Client: A phenylalanine sits amid the strands that form this site on GldH, a gliding motility lipoprotein from Flavobacteriales.

The target sequence: MVKKCFLIFVLGVSVGSCDTSIELIFNELPNEGWPQDQWKTFSYKNRLADNETSLYWILRHDNYYPYANIFFIAELTTPKGLTQYDTLNYRLANADGSWLGAGMYLHELRLAYMERFLFEEPGNYLFRLRPAVRPNDSVVADSVLLGLHQIGLEIRTSPND

The starting minibinder: MSEEEQYPIAIRIFKRVFKELVKEHGKQDAETLQKLFNEEVREQARKNFGSDAPLFKFNAKVYRDKEKQLRLHIEER

Structure prediction before any mutation:
């Protein structure tokens, strides 16, 4: 039977349940900071062909983060080994210096990565994220970003029109 | 779109509890974490709704992947 598994799955599930899901994956960031050469990995097993989703980065940072924005390089590798890269720039503070993120001591932002992303095939997808060199900073890759506590990937199956 | 516009409060409770568990108890095994998660989400639901009934619209699973990374999976029942 695994009847207990069937009871958990079948009794609560209609035809549409397998098409709607939220996956949330978090990485802790070191107290010493997030080095530019350190990728954080977020793997996702997609079970559906042509699965339309929304992808968000979740960032939690403290008051000591030194910049009003953050630059990332994001990498996506498909099950067939095709890789794409995105350079991302997210504001974390208003012009007056107040933080955009919700919270008093840790400020949390839900940052749009790909608001409509099609997982074309079933399989394992690998997302990676690392800090990018700031345009007006040194090109040396040994800098470390302080004040960042958690970085997460949220994958939501979108209700389609 | 803000999280409040996209998600019912039950899902926001699941996400909040999970994030705190990862921070506070990230070394525990997934079975233990699922039990802690279930206890805390029911407590938060009782505080927010007066009952944990709204949680039963969802199946929320805490688990580890092959690389031992903690994950939360939520789907409607």
């Amino acid at each position: 039977m695994v009847k207990k598994c069937f009871l958990i799955f079948v009794l609560g599930v209609s035809v549409g349940s397998c098409d709607t899901s939220i996956e949330l994956i978090f990485n802790e960031l070191p107290n010493e900071g997030w080095p530019q050469d350190q990728w954080k990995t977020f793997s996702y097993k997609n079970r559906l062909a042509d699965n339309e989703t929304s992808l968000y980065w979740i960032l939690r940072h403290d008051n000591y983060y030194p910049y009003a924005n953050i630059f990332f390089i994001a990498e996506l590798t498909t099950p067939k080994g095709l890789t794409q890269y995105d350079t991302l720039n997210y504001r974390l503070a208003n012009a007056d210096g107040s933080w955009l993120g919700a919270g008093m001591y840790l400020h949390e932002l839900r940052l749009a990565y790909m608001e409509r992303f099609l997982f074309e095939e079933p399989g394992n997808y690998l997302f990676r994220l690392r800090p990018a060199v700031r345009p007006n900073d040194s090109v040396v890759a040994d800098s470390v970003l302080l004040g960042l506590h958690q970085i997460g990937l949220e994958i939501r199956t979108s209700p389609n029109d | 779109m803000s999280e409040e516009e996209q998600y019912p409060i039950a899902i926001r409770i699941f996400k909040r509890v999970f994030k705190e568990l990862v921070k506070e108890h990230g070394k525990q095994d997934a079975e233990t974490l699922q039990k802690l998660f279930n206890e805390e989400v029911r407590e938060q639901a009782r505080k927010n709704f007066g009952s944990d009934a709204p949680l039963f619209k969802f199946n929320a699973k805490v688990y580890r992947d092959k690389e031992k990374q903690l994950r939360l999976h939520i789907e409607e029942r």

How does the binder meet that residue, target F26?

Consultant: Its first helix lies against F26 and its neighbours, while its second strand pairs with the target strand carrying I22 and L24. All structures and outcomes here are computed predictions about the interface, not measurements.

Client: Binder D65, on the first strand, hydrogen-bonds to target S43. So does R71, on the second, which also touches target I25 and salt-bridges to E23. Is D65N/R71V predicted to be good or bad for binding?

Consultant: Good, so this becomes the parent sequence. N65 makes little contact, while V71 packs against target E23 and I25, and binder L70 gains a backbone hydrogen bond to target F26. Valine's preference for strands may help, but the two mutations cannot be separated.

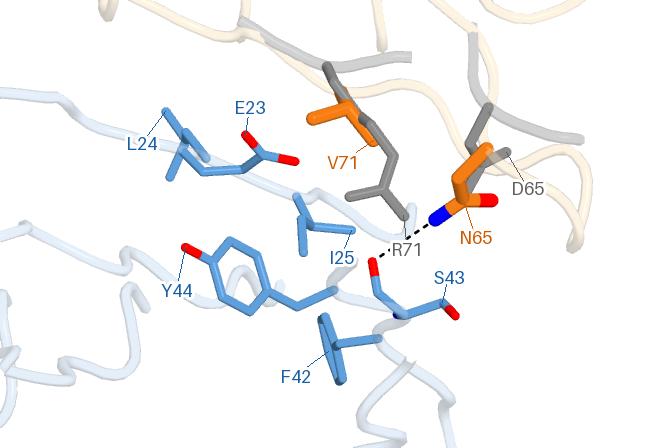
D65N/R71V near target E23, I25 and S43, with old side chains gray, new ones orange and target residues blue. Dashes in these pictures mark polar contacts in a single prediction; the discussion ignores those that don't recur across predictions.

Client: Y63, on the first strand, hydrogen-bonds to target E23. Is Y63N a predicted improvement on the parent sequence?

Consultant: No, a step backward. N63 makes no lasting target contact, perhaps because it lacks the ring's reach and bulk.

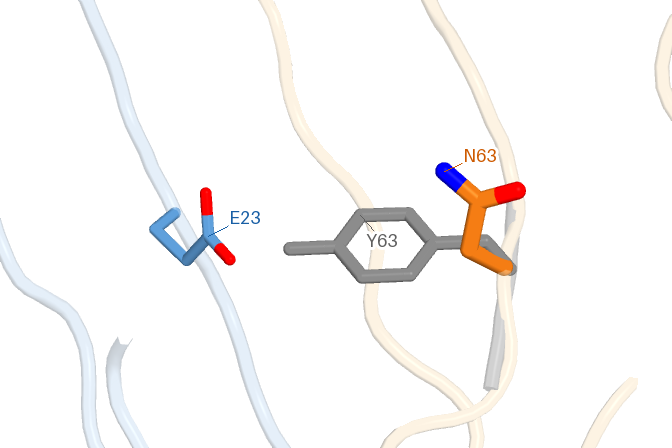
Y63N beside target E23.

Client: Helix residue Y7 lies against target I22, E154 and R156, hydrogen-bonding to R110 and E154. Strand residue I74 touches target I22 and pairs with its backbone. Does Y7A/I74T send predicted binding up, down or flat?

Consultant: Down. T74 keeps the pairing, but A7 only grazes target R156, and the binder shifts. Lost hydrophobic packing at either position could be responsible.

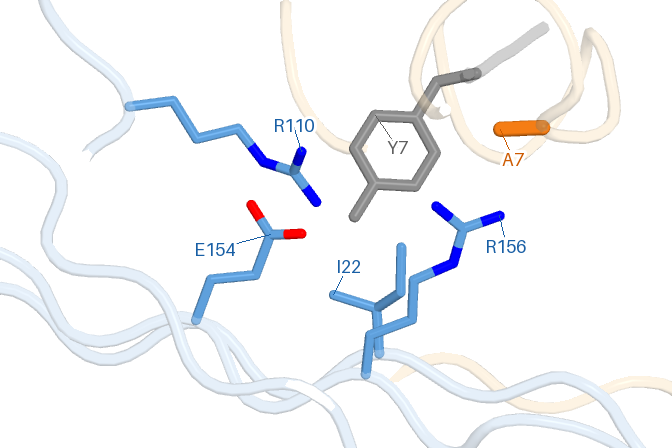
Y7A with target I22, R110, E154 and R156.

Client: K15, in the first helix, salt-bridges to target E154 but sits near the positive R110. Would K15M be expected to bind weaker or stronger?

Consultant: Stronger, most likely, and it is carried forward. M15 packs against target L24 and E154. Hydrophobic contact and relief from repulsion apparently outweigh the salt bridge.

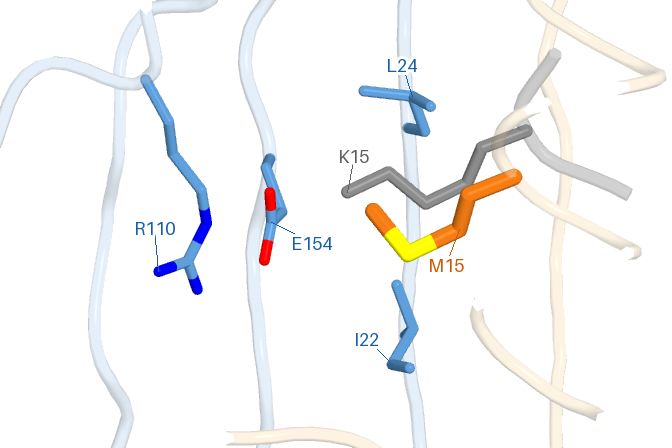
K15M with target I22, L24, R110 and E154.

Client: Helix residue E20 forms a salt bridge with target R60. Good or bad for modelled binding: E20P?

Consultant: Bad. P20 hardly reaches R60, and binder Q6 loses its hydrogen bonds to the target. Proline removes the charge and probably disturbs the helix too.

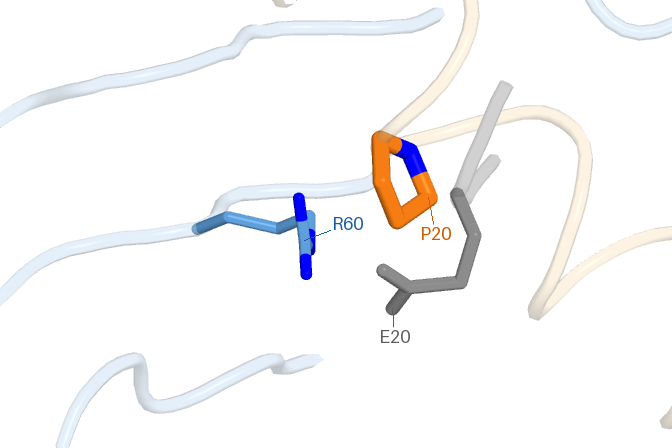
E20P beside target R60.

Client: At that same salt bridge, is E20D predicted to improve on the parent sequence?

Consultant: Yes, an improvement, and it stays. D20 keeps the bridge, and binder K23 gains a hydrogen bond to target H149. A shorter acid may seat the helix better, though some contacts elsewhere disappear.

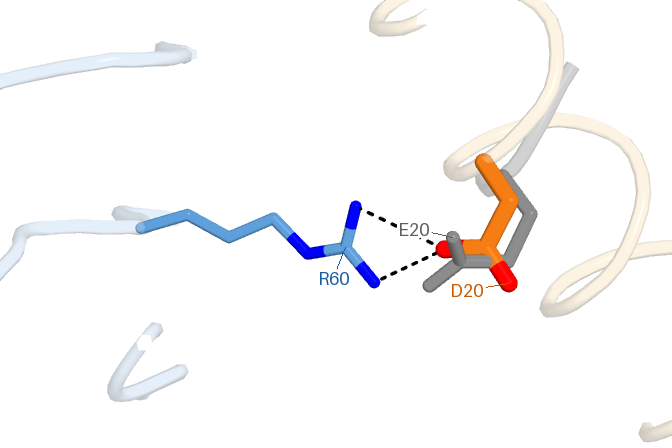
E20D beside target R60.

Client: E76, on the second strand, is near another acid, target D19. Up, down or flat for E76K in the predictions?

Consultant: Flat, so E76 remains. K76 merely brushes target T20, suggesting that charge matters little this close to the binder's end.

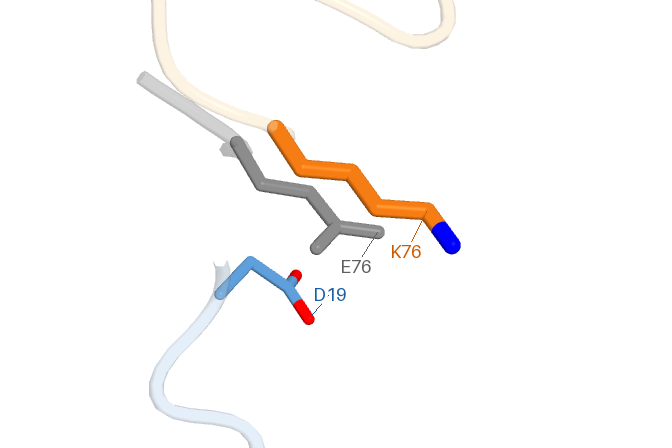
E76K near target D19.

Client: Helix residue K19 touches target L24 and F26 and salt-bridges to E108, while its backbone hydrogen-bonds to R60 and Q150. Weaker or stronger predicted binding for K19G?

Consultant: Stronger, most likely, giving a new parent sequence. Of those contacts, G19 keeps only the backbone bond to target Q150. Such losses do not explain a gain, but having no side chain may let the helix settle closer.

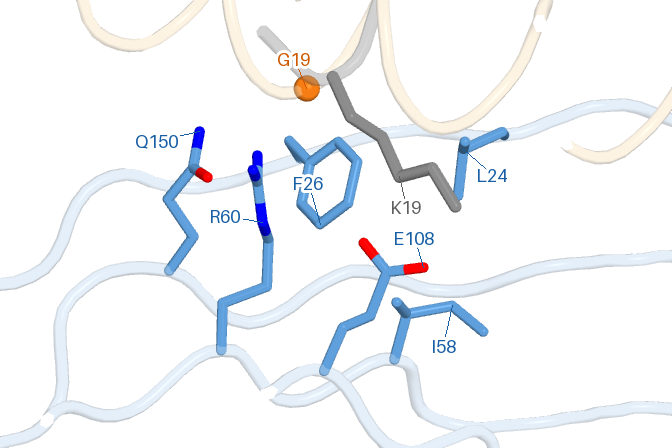
K19G with target L24, F26, R60, E108 and Q150.

Client: Binder Y63 hydrogen-bonds to target E23, and loop residue E67 rests against target S43. Is Y63F/E67D computed to be good or bad for binding?

Consultant: Neither, and it is not kept. F63 scarcely contacts E23, while D67 hydrogen-bonds to S43. Since asparagine at 63 fares worse, the ring may matter more than its hydroxyl.

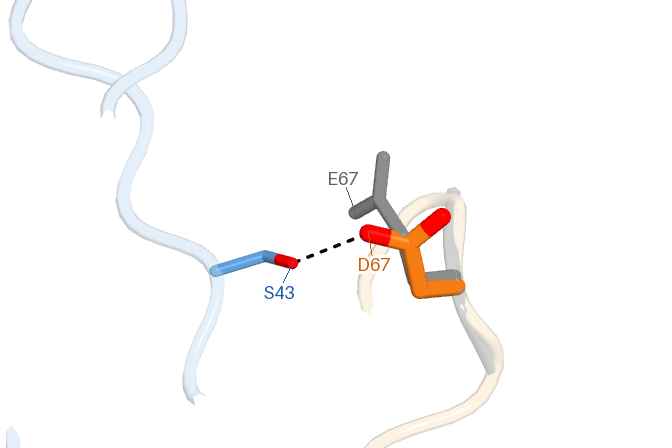
E67D beside target S43.

Client: Is E67D alone, at that S43 contact, a predicted improvement?

Consultant: No, roughly equal, so E67 stays. The hydrogen bond to target S43 forms again without evident benefit. This also suggests that Y63F is close to neutral, with no loss hidden by its partner.

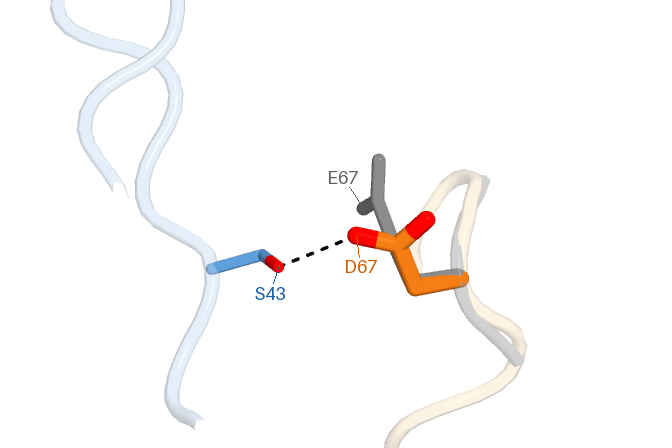
E67D on its own, beside target S43.

Client: Helix residue K23 hydrogen-bonds to target H149, touches Q150 and bonds through its backbone to E28. L36, in the second helix, has no stable target contact. Does K23H/L36K move modelled binding up, down or flat?

Consultant: Flat, and neither is adopted. H23 trades target H149 and Q150 for packing and another hydrogen bond with E28, apparently an even exchange. K36 stays clear of the target.

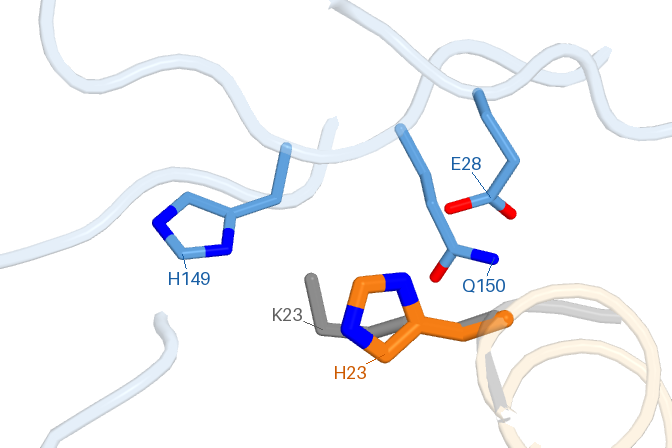
K23H with target E28, H149 and Q150.

Client: Binder G19 has its backbone bond to target Q150, and strand residue L70 lightly touches target L24, I25 and F26. Should we expect G19T/L70I to bind weaker or stronger?

Consultant: Much weaker, most likely. T19 presses against target F26 and R60, and I70 pairs with the backbone of F26. Crowding by the branched threonine would fit glycine's advantage over lysine, although L70I may share the blame.

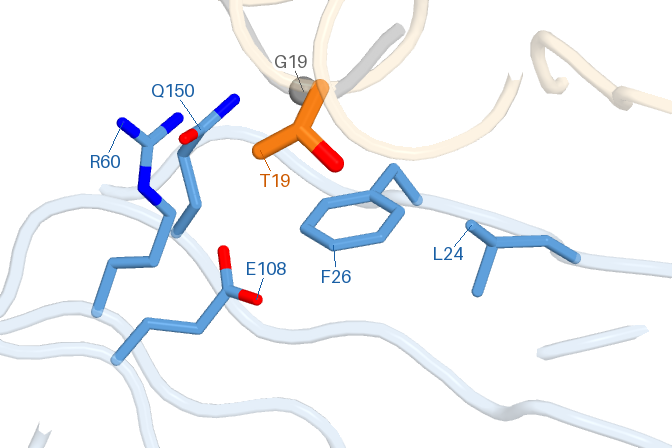
G19T with target L24, F26, R60, E108 and Q150.

Client: Back to binder K23, which contacts target E28, H149 and Q150. Is K23H alone good or bad for predicted binding?

Consultant: Neither, so lysine stays. H23 hydrogen-bonds to E28 and packs against it and Q150, which seems to make up for losing H149.

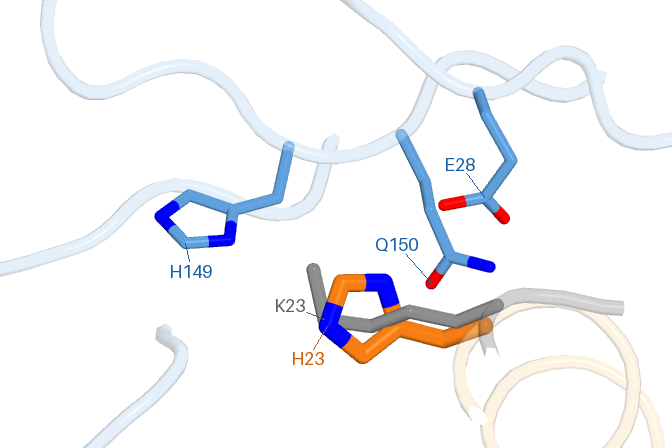
K23H on its own, with target E28, H149 and Q150.

Client: Q69, on the second strand, touches target I25 and hydrogen-bonds to the backbone of T41 and S43. Is Q69F predicted to beat the parent sequence?

Consultant: No, it is a large step backward. F69 packs against I25 and T41, but its ring cannot replace the amide's hydrogen bonds, probably leaving target backbone groups unsatisfied.

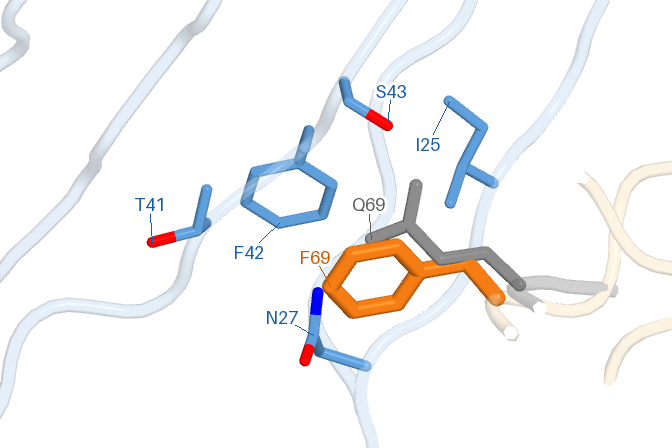
Q69F with target I25, N27, T41 and S43.

Client: Again at binder K23, with its contacts to target E28, H149 and Q150: is computed binding up, down or flat for K23Q?

Consultant: Down. Q23 retains the bonds to E28 and H149 but no longer packs against Q150. Lysine and histidine both pack against the target here, which may be what counts.

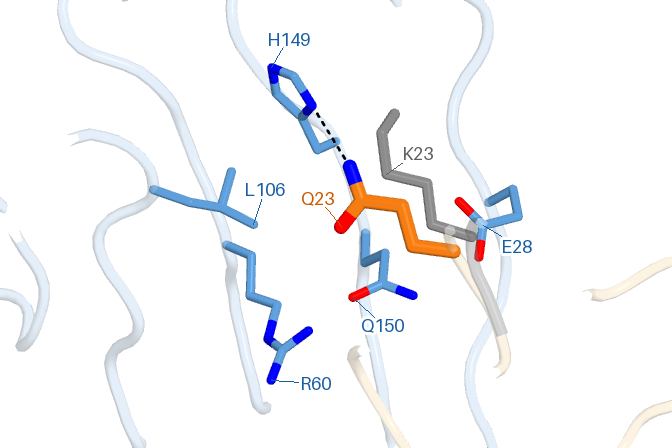
K23Q with target E28, H149 and Q150.

Client: Helix residue R16 sits near the like charge of target R60. Would R16W be predicted to bind weaker or stronger?

Consultant: Weaker, most likely. The repulsion goes, but W16 makes only glancing contact with R60. The contacts offer no clear reason for the decline.

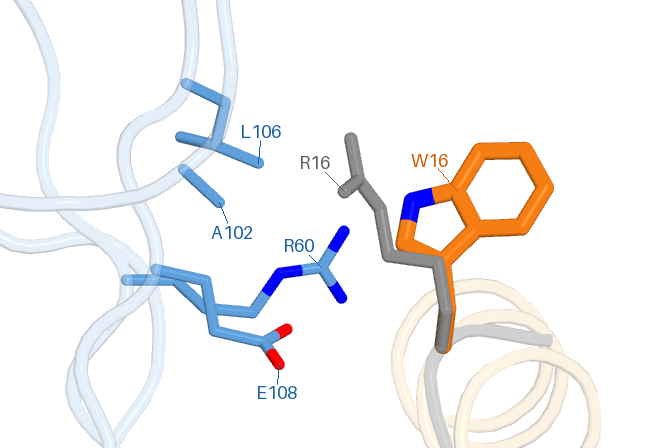
R16W with target R60, A102, L106 and E108.

Client: Helix residue F18 lies against target L24 and F26. Good or bad for predicted binding: F18R?

Consultant: Very bad. R18 still touches F26 and hydrogen-bonds to target Q150, but it loses L24 and brings positive charge near R60. This hydrophobic patch probably suits a ring much better than a charge.

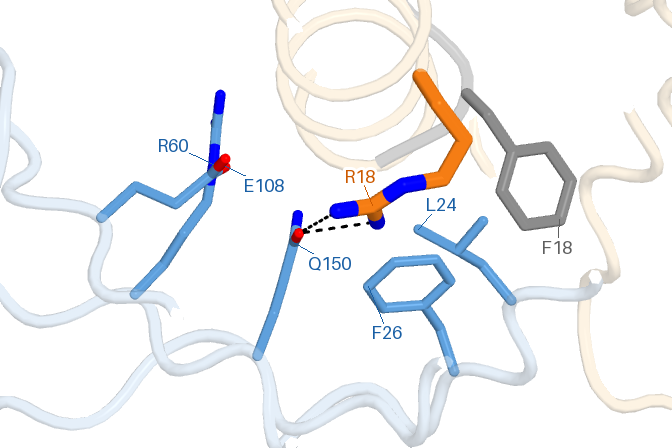
F18R with target L24, F26, R60 and Q150.

Client: Which design comes out best overall?

Consultant: The one carrying K15M/K19G/E20D/D65N/R71V. It is predicted to bind far better than the start, with a confidently modelled interface.

Its sequence: MSEEEQYPIAIRIFMRVFGDLVKEHGKQDAETLQKLFNEEVREQARKNFGSDAPLFKFNAKVYRNKEKQLVLHIEER

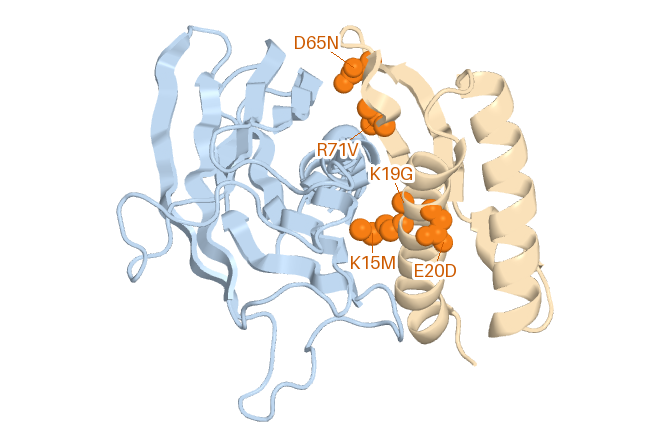
The final complex, with the target pale blue, the binder pale orange and side chains that differ from the start as orange spheres.

Client: What does this target want from a binder?

Consultant: The predictions favor hydrophobic helix side chains over target I22, L24 and F26, supplied by binder I11, M15, F18 and V22. Next to these, they favor glycine at binder position 19, a short acid at 20 facing target R60, and lysine or histidine at 23.

On the binder's strands, L72 and I74 pair with the backbone of target L24 and I22, while V71 covers target E23 and I25. The favored choices nearby are an aromatic ring at 63 and a glutamine at 69 that bonds to the target backbone.

The predictions argue against charge at binder positions 15 and 18, tryptophan at 16, proline at 20, glutamine at 23, phenylalanine at 69, shrinking 7 and 74 together, and probably any bulk at 19.